# What Does Bacterial Dihydrofolate Reductase Ask of a Minibinder?

The target is dihydrofolate reductase from bacteria.

Target sequence: MKKITLVVAMSDNGMIGQDNRLLWHLPNDLKHFKALTINKPVIMGRKTYESIGKPLPNRQNIILTKARYLQVPGCEVVHSVNEALDVSQEAPEVMVIGGGEIYRLFMPLITTMHITYVHTQISGDVSFPEFDKSKWQEVVRENYQKDEKHLYNYSFVTYTRR

Starting binder sequence: GLNEKEKYVLYMLANSFFLAAVMYGKEDLSDEEIRKEVKKFIKEYLEEFSYYKPYVKDVKLYYELVFRLYKVYLYFYN

A model of the two together, with the target as the first chain:
Amino acid sequence: MKKITLVVAMSDNGMIGQDNRLLWHLPNDLKHFKALTINKPVIMGRKTYESIGKPLPNRQNIILTKARYLQVPGCEVVHSVNEALDVSQEAPEVMVIGGGEIYRLFMPLITTMHITYVHTQISGDVSFPEFDKSKWQEVVRENYQKDEKHLYNYSFVTYTRR
Amino acid sequence: GLNEKEKYVLYMLANSFFLAAVMYGKEDLSDEEIRKEVKKFIKEYLEEFSYYKPYVKDVKLYYELVFRLYKVYLYFYN
Repeated sequence: MKKITLVVAMSDNGMIGQDNRLLWHLPNDLKHFKALTINKPVIMGRKTYESIGKPLPNRQNIILTKARYLQVPGCEVVHSVNEALDVSQEAPEVMVIGGGEIYRLFMPLITTMHITYVHTQISGDVSFPEFDKSKWQEVVRENYQKDEKHLYNYSFVTYTRR
Repeated sequence: GLNEKEKYVLYMLANSFFLAAVMYGKEDLSDEEIRKEVKKFIKEYLEEFSYYKPYVKDVKLYYELVFRLYKVYLYFYN
């Protein structure tokens, strides 16, 4: 059975970003993201791809979009959840990396979530979909304090679906 | 200065360049190599996402500003 895993960084009030704007600079979160996703297919929306600007190396890059004739060198462009899973069918795990609409589309299929909580409250216009925490078991929590390179306290948390 | 949309595009380019540099293992380049990579990245990005071109009226200014933002981001990343 294919494992479908979600990766996201959010504020304590659930904000995941304003399109193409970095809400915070957390070097260790970027390293964490790289470690979680390397050598695995990544599924993203068109706006998330625009914010990255190039295909992520050493990963199958899958863009899920309504734009029917879009071609992006280095990426596979698909138009449905089932199509995204079909083109990545050889991989035992695929990583859903955003944005908000992509998270919503895949949420019914996700069995693992890697959430970075950035311990602040921010104003924003893109939020992570609400989820019922009683349906999820926290299996990892690593708490980190701010330092000279990190302006916020942050936690790496992993949930698995009960 | 830059208006709000021009600032949005600037930070988007700077953030995208930084992410790409880290993901492609290019953190250890010299300043001159970084400047070349910034110029190449911005040219290729605007070719692919041409609807942003009107907001990048002074492209040489963007080369310099993205380079400076990258150096700040890299300092905090390392």

The structures and effects given here are computed, expected from a structure prediction model, and real binding may not follow them.

## 1. A20G + V22F + Y45K

What happens when the starting design, the first parent sequence, takes A20G and V22F on helix 1 together with Y45K on helix 2?

Result: Predicted binding is greatly reduced, and the parent sequence stays. In the parent, the binder's Ala20 rests against target Lys54, and Val22 touches target Leu30 while its backbone hydrogen-bonds to target Lys34. The Tyr45 side chain hydrogen-bonds to the backbone of target Glu50 and lies against Gly53. With the changes, the model cannot place the binder reliably, so no new contacts can be read. Glycine tends to loosen a helix, which may contribute, but the three changes cannot be separated.

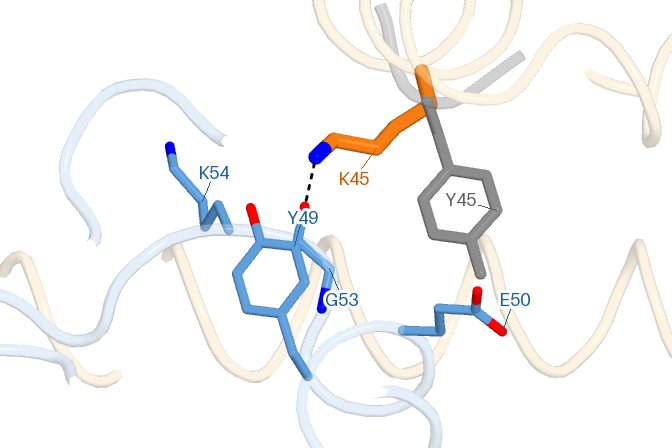
Close-up of Y45K, with the old side chain in gray, the new one in orange and target residues Tyr49, Glu50, Gly53 and Lys54 in blue. Here and below, any dashes link polar atoms that lie close in one sampled model; the description keeps to bonds found in a majority of the models.

## 2. E48Q

What does the parent sequence gain or lose when the acid at position 48, on helix 2, becomes its neutral amide through E48Q?

Result: The modelled interface improves, and E48Q is carried forward. The binder's Glu48 hydrogen-bonds to target Tyr49. Gln48 keeps that bond and also rests against the tyrosine ring. Nearby, the binder's Tyr52 now lies against target Glu50, while Phe41 loses its contact with Gly53. A likely reason is that glutamine can still hydrogen-bond without burying a negative charge.

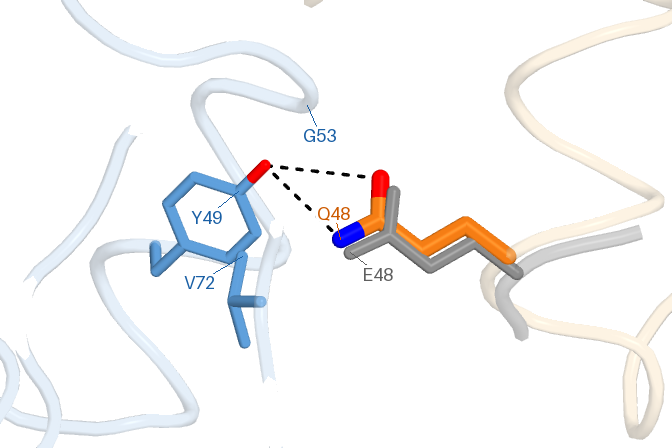
Close-up of E48Q with target residues Tyr49, Gly53 and Val72.

## 3. S16Q + Y75E

Can the new parent sequence accept a longer side chain on helix 1 and an acid on helix 4, through S16Q and Y75E?

Result: This pair is expected to hurt badly, so it is dropped. In the parent, the small Ser16 side chain hydrogen-bonds to the backbone of target Ser51, while Tyr75 makes only marginal contact with target Lys149. The changed binder has no dependable modelled position. Glutamine's extra length may be hard to fit at position 16, though the pair leaves open which change does the damage.

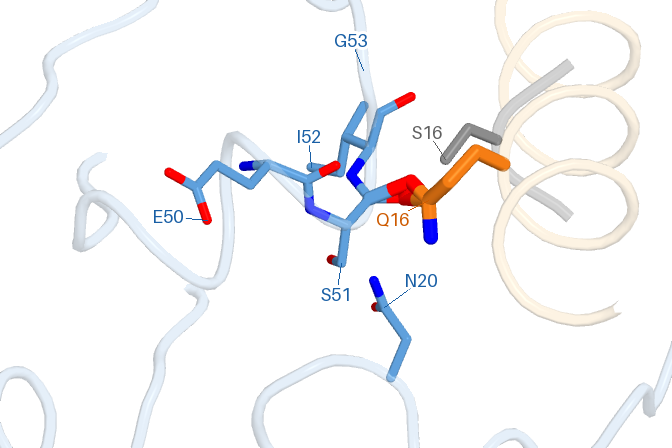
Close-up of S16Q with target residues Asn20, Glu50, Ser51, Ile52 and Gly53.

## 4. M12R + F76Y

What if helix 1 gains a positive charge through M12R while helix 4 gains a hydroxyl through F76Y?

Result: The pair is predicted to bind more tightly and becomes part of the parent sequence. Met12 has no steady contact with the target, whereas Arg12 forms a salt bridge with target Asp19 and lies against Ser51. Position 76 rests against target Lys149 both before and after. Elsewhere, the binder's Leu19 reaches target Leu22, and Phe18 lets go of His25. The opposite charges of Arg12 and Asp19 offer a plausible reason, but F76Y may also contribute.

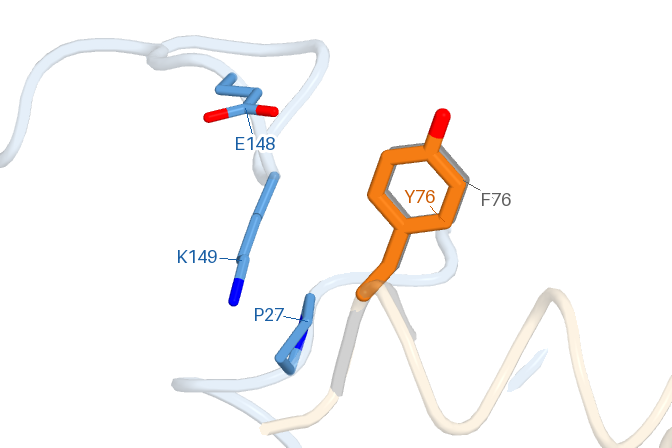
Close-up of F76Y with target residues Pro27, Glu148 and Lys149.

## 5. S16D + F41I + Q48N

How does the parent sequence respond to S16D on helix 1 combined with F41I and Q48N on helix 2?

Result: Predicted affinity falls sharply, and the parent sequence is kept. Before the changes, the Ser16 side chain hydrogen-bonds to the backbone of target Ser51, and Phe41 covers target Lys54. Gln48 bonds to the side chain of Tyr49 and the backbone of Gly53. Afterwards the model gives no trustworthy placement. S16D puts a negative charge near target Glu50, which may be unfavorable, but the three changes share the blame.

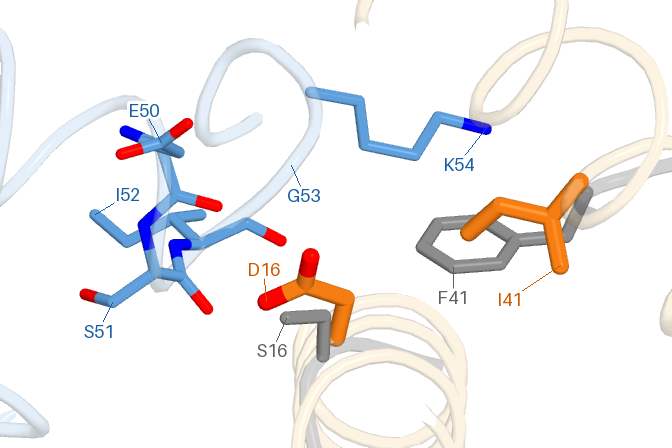
Close-up of S16D and F41I, the variant laid onto the earlier design's pose, with target residues Glu50, Ser51, Ile52, Gly53 and Lys54.

## 6. S16A + A20P

What if two positions one turn apart on helix 1 change together, through S16A and A20P?

Result: The modelled interface deteriorates severely, and neither change is kept. The parent's Ser16 side chain hydrogen-bonds to the backbone of target Ser51, and its Ala20 sits against target Lys54. The altered binder cannot be positioned with confidence. Proline commonly disrupts a helix when placed inside one, so A20P is a reasonable suspect, but this pair alone cannot settle the matter.

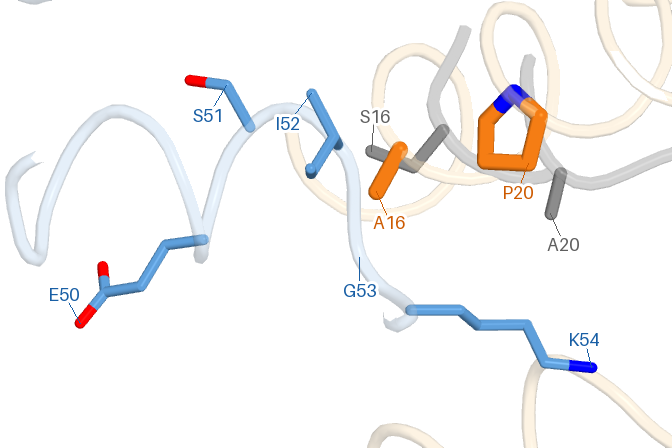
Close-up of S16A and A20P with target residues Glu50, Ser51, Ile52, Gly53 and Lys54.

## 7. L19I

Does the shape of an aliphatic side chain matter at position 19 of helix 1, where L19I keeps the same number of carbons?

Result: Predicted binding is essentially unchanged, and the parent sequence keeps its leucine. Leu19 lies against target Leu22, Leu30 and Ile52, while Ile19 only grazes Ser51 and Ile52. The thinner contact would suggest a loss, yet none is predicted. Both residues are similarly greasy, which may be enough here.

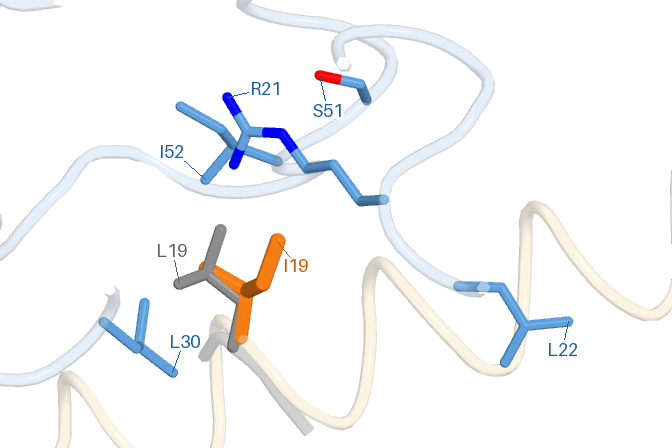
Close-up of L19I with target residues Arg21, Leu22, Leu30, Ser51 and Ile52.

## 8. S16A

Is the hydroxyl at position 16 needed, or can S16A remove it alone?

Result: The change is predicted to leave affinity about where it was, and the parent sequence retains Ser16 for now. The hydrogen bond to the backbone of target Ser51 disappears, leaving Ala16 with light touches on Leu22, Ser51, Ile52 and Gly53. The binder's Leu19 also loses Leu22, and Asn78 loses its backbone hydrogen bond to target Lys149. Alanine's small size probably lets it sit here without a clash. Because S16A alone is tolerated, the collapse of S16A + A20P in step 6 points toward the proline.

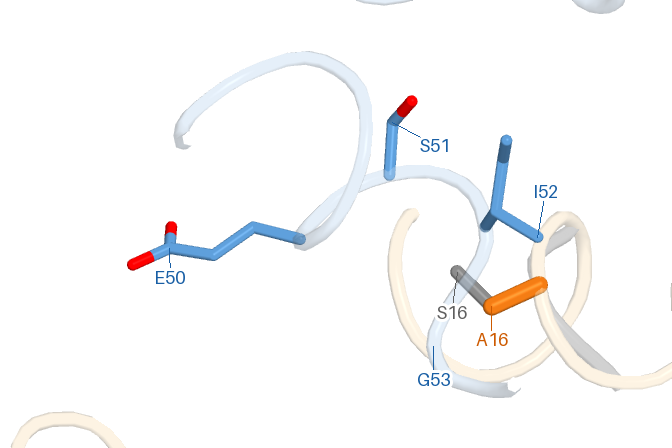
Close-up of S16A with target residues Glu50, Ser51, Ile52 and Gly53.

## 9. S16P + F49Y + Y77V

What becomes of the parent sequence when S16P on helix 1, F49Y in a loop and Y77V on helix 4 arrive together?

Result: The combination is predicted to bind far more weakly and goes no further. In the parent, Ser16 bonds to the backbone of target Ser51, and Phe49 lies against target Tyr49 and Glu50. Tyr77 covers Pro27, Leu30 and Lys31, and its backbone hydrogen-bonds to Lys31. The model finds no reliable arrangement for the variant. Proline within helix 1 may be disruptive, but valine also gives up tyrosine's broad ring, and the effects cannot be divided.

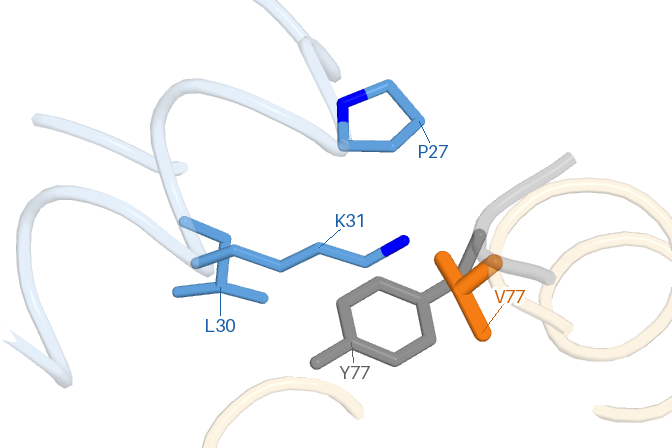
Close-up of Y77V, the variant laid onto the earlier design's pose, with target residues Pro27, Leu30 and Lys31.

## 10. S16A + A20N + A21V

What if S16A returns alongside two further helix 1 changes, A20N and A21V?

Result: Predicted affinity rises, and all three changes enter the parent sequence. The Ser16 bond to target Ser51 is lost, leaving Ala16 only lightly touching Ser51 and Ile52. Asn20 keeps Ala20's contact with target Lys54 and adds a side-chain hydrogen bond to the backbone of Ile52. Position 21 has no steady target contact in either form, and Leu19 again loses Leu22. The polar asparagine offers a likely reason for the gain, although A21V could also matter.

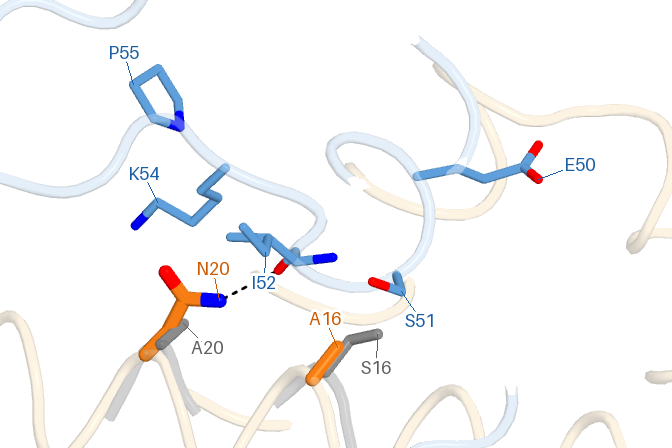
Close-up of S16A and A20N with target residues Glu50, Ser51, Ile52, Lys54 and Pro55.

## 11. R12T + N15Q + F49K

Can the updated parent sequence give up Arg12 and Phe49, through R12T and F49K, while N15Q lengthens an amide on helix 1?

Result: The modelled interface becomes much worse, and the parent sequence stands. Its Arg12 only skims target Glu50 and Ser51, and Thr12 does no more against Arg21. Asn15 loses its side-chain bond to the backbone of Asp19, with Gln15 left in weak contact with Arg21 and Leu22. Lys49 bonds to the backbone of target Glu50 but no longer covers Tyr49, and the binder's Gln48 also leaves that ring. Losing an aromatic surface at position 49 may hurt, though three changes are involved.

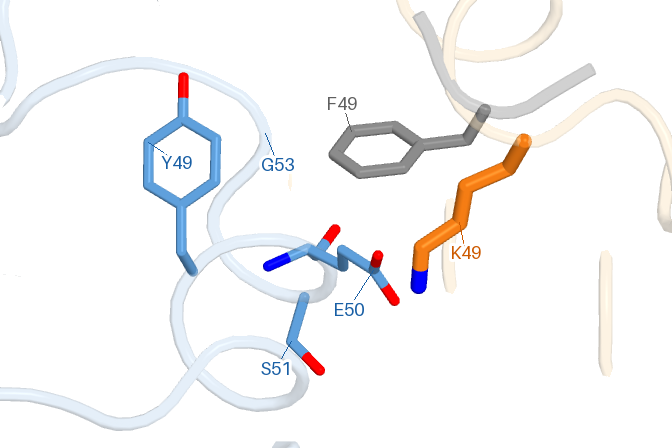
Close-up of F49K with target residues Tyr49, Glu50, Ser51 and Gly53.

## 12. M23Q + F49W

What if helix 1 swaps a greasy side chain for a polar one through M23Q, while F49W enlarges the loop aromatic?

Result: The pair is expected to hurt greatly, and it is set aside. Met23 spans target Leu30, Phe33, Lys34, Leu56 and Pro57. Gln23 keeps Leu56 and Pro57, bonds to the side chain of Arg59 and makes a backbone bond to Lys34. Trp49 reaches more of the target, touching Arg46, Tyr49, Glu50 and Leu70, but the binder's Gln48 loses its contacts with Tyr49 and Gly53. Polar glutamine probably suits the greasy surface less well, though F49W remains a possible cause.

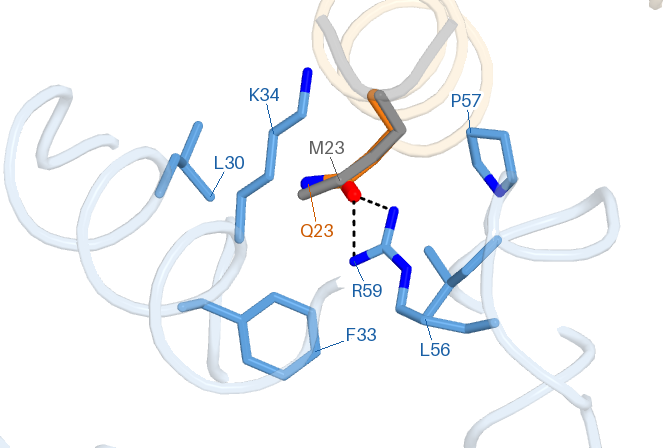
Close-up of M23Q with target residues Leu30, Phe33, Lys34, Leu56, Pro57 and Arg59.

## 13. M23Q + F49R + Y52F

Does M23Q fare differently when paired with a positive charge, F49R, and the loss of a hydroxyl on helix 3, Y52F?

Result: Predicted binding is again strongly reduced, leaving the parent sequence as it was. Gln23 bonds to Arg59 and to the backbone of Leu30, but no longer lies against Leu30 or Lys34. Arg49 trades target Tyr49 and Glu50 for Gly53, Phe52 loses Glu50, and Gln48 is once more detached. New contacts from the binder's Tyr8, Val22 and Tyr77 do not compensate. Glutamine's polarity is a plausible common problem in both M23Q steps, but neither isolates it.

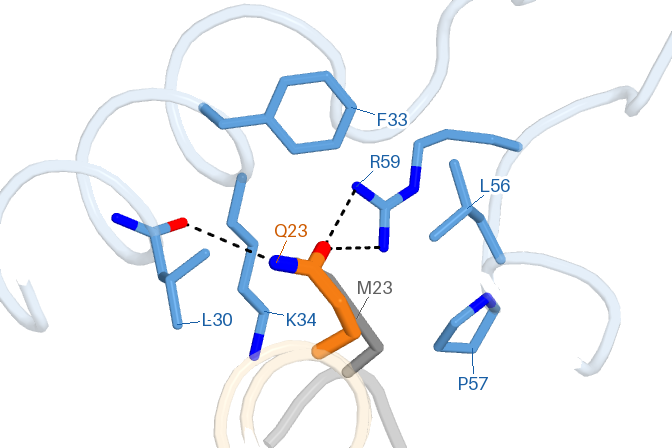
Close-up of M23Q with target residues Leu30, Phe33, Lys34, Leu56, Pro57 and Arg59.

## 14. M23P

What does position 23 do when it changes alone, through M23P?

Result: The binder is predicted to bind much more weakly, and Met23 remains in the parent sequence. Pro23 still touches target Leu30 and Lys34 but loses Phe33, Leu56 and Pro57. Around it, the binder's Phe18 leaves Leu30, Val22 loses its backbone bond to Lys34, and Tyr24 leaves Lys54. New hydrogen bonds from Arg12 to Ser51 and Tyr24 to Arg59 do not rescue it. Proline is both shorter than methionine and unfriendly to helices, a likely reason for the wide disturbance.

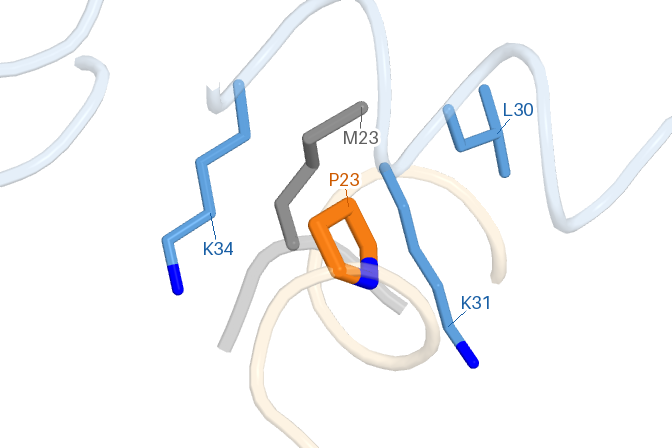
Close-up of M23P, the old binder laid onto the new pose, with target residues Leu30, Lys31 and Lys34.

## 15. N78Q

Does one extra carbon matter at the end of the chain, where N78Q lengthens the last residue?

Result: No real difference is predicted, and the parent sequence keeps Asn78. Both side chains only brush target Lys149. They carry the same amide group, and with so little contact, the added length probably has little to act on.

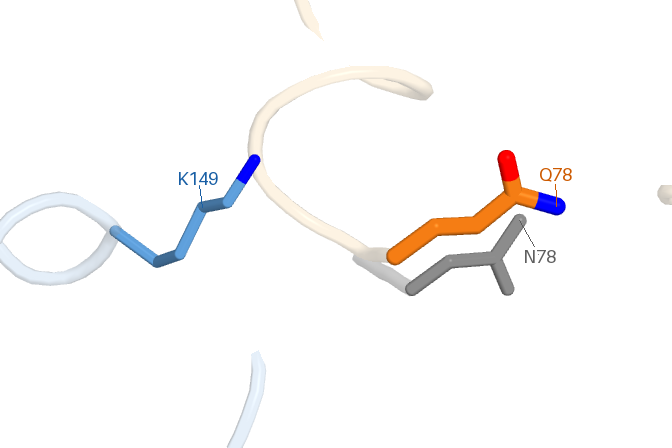
Close-up of N78Q with target residue Lys149.

## 16. Y73F

Is the hydroxyl of Tyr73, on helix 4, doing useful work, or can Y73F remove it?

Result: The modelled interface holds level, neither better nor worse, and Tyr73 stays in the parent sequence. Neither ring has a steady contact with the target in this comparison. The hydroxyl therefore seems to matter little, and the aromatic ring itself is preserved.

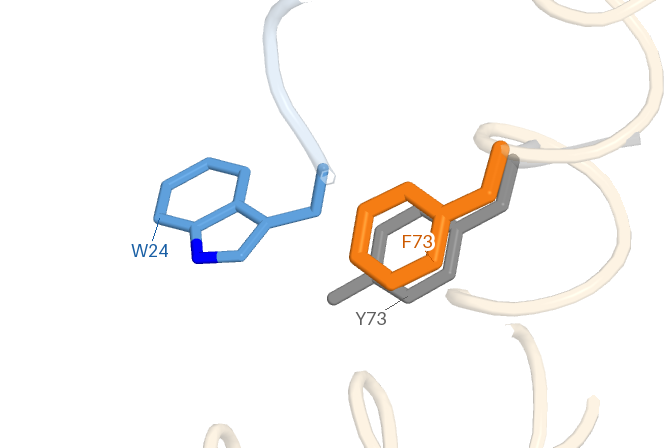
Close-up of Y73F with target residue Trp24.

## 17. G1M + Y8D + G25D

What if two acids appear, Y8D on helix 1 and G25D in the loop after it, along with G1M at the start of the chain?

Result: The trio is expected to help, and it joins the parent sequence. Asp25 forms a salt bridge with target Lys34, where Gly25 had no steady contact. Tyr8 gives up its place against target Asp19, and Asp8 finds no steady partner. Position 1 stays clear of the target before and after. The attraction between Asp25 and Lys34 is the likeliest source of the gain, but the other changes are not ruled out.

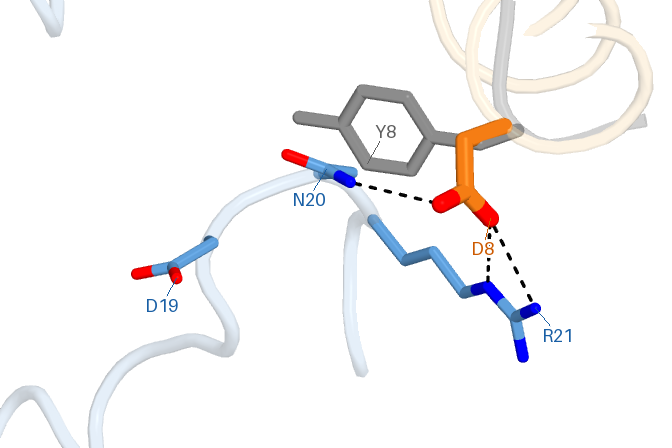
Close-up of Y8D with target residues Asp19, Asn20 and Arg21.

## 18. M23A + D25L + Q48K

How much can the parent sequence lose at once if M23A trims helix 1, D25L removes the loop acid and Q48K puts a positive charge on helix 2?

Result: Predicted affinity drops heavily, and none of the three is kept. The parent's Met23 covers Leu30, Phe33, Lys34, Leu56 and Pro57, while Asp25 pairs with Lys34. Gln48 hydrogen-bonds to Tyr49 and to the backbone of Gly53. The model offers no secure placement once all three are altered. Alanine is too small to cover what methionine covers, which may contribute, but the step cannot apportion the loss.

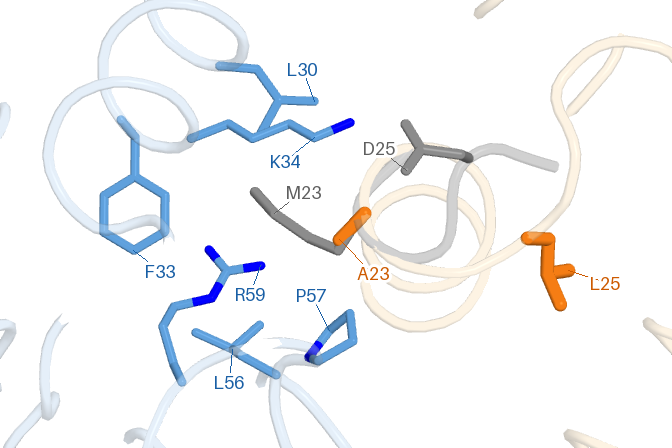
Close-up of M23A and D25L, the variant laid onto the earlier design's pose, with target residues Leu30, Phe33, Lys34, Leu56, Pro57 and Arg59.

## 19. Y76E

Would an acid serve better than an aromatic ring beside target Lys149, as Y76E tests on helix 4?

Result: Predicted binding does not shift appreciably, and Tyr76 is retained. Glu76 stays against Lys149 and adds a hydrogen bond to target His25. The binder's Phe18 also touches His25 and Leu19 touches Leu30, while Asn15 loses Leu22. The gains and losses may roughly cancel, but the contacts do not fully explain the level result.

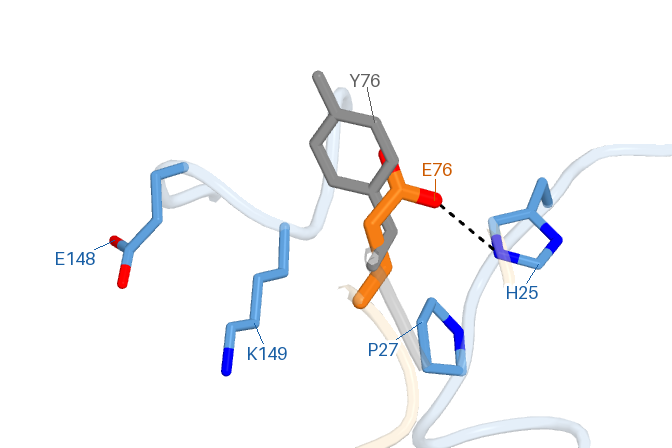
Close-up of Y76E with target residues His25, Pro27, Glu148 and Lys149.

## Which sequence does the model favor overall?

The overall best is the parent sequence formed in step 17, predicted to bind far more tightly than the starting design. It carries G1M, Y8D, M12R, S16A, A20N, A21V, G25D, E48Q and F76Y.

Final binder sequence: MLNEKEKDVLYRLANAFFLNVVMYDKEDLSDEEIRKEVKKFIKEYLEQFSYYKPYVKDVKLYYELVFRLYKVYLYYYN

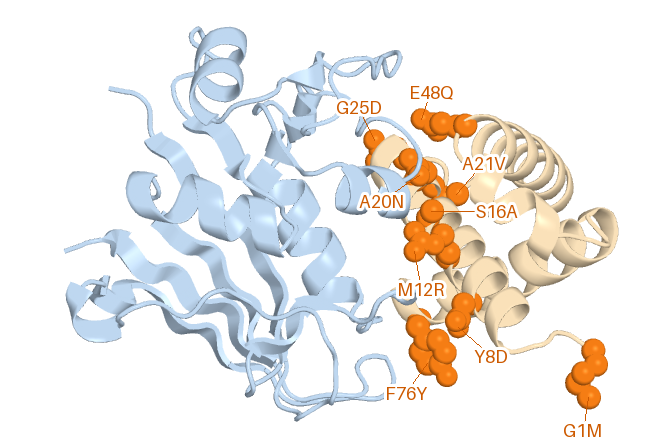
The whole final complex, with the target in pale blue, the binder in pale orange and the side chains that differ from the start as orange spheres.

## What does this target want from a binder?

The predictions favor a greasy helix 1 against the target's Leu30, Phe33, Leu56 and Pro57. Met23 is central: proline alone hurts badly there, and glutamine and alanine appear only in combinations that fail. Leucine or isoleucine serves at position 19. Position 16 accepts alanine as readily as serine, while glutamine, aspartate and proline occur only in failing combinations. Asparagine at position 20 looks useful for reaching the backbone of Ile52, but proline there is best avoided.

Around target Tyr49 and Glu50, a neutral amide at position 48 is favored over an acid. Phe49 is worth keeping, since every combination replacing it fares much worse, though none tests it alone. Tyr45 and Tyr77 also make substantial contacts, and their replacements fail only in company.

Charge helps most plausibly where it meets its opposite, as with Asp25 and target Lys34. Arg12 beside Asp19 is less certain, because that salt bridge does not persist in later models. At the edge, positions 73, 76 and 78 tolerate the single changes tried, so they offer room to vary rather than clear gains. Above all, the predictions advise against prolines within helix 1 and against disturbing several contact residues at once.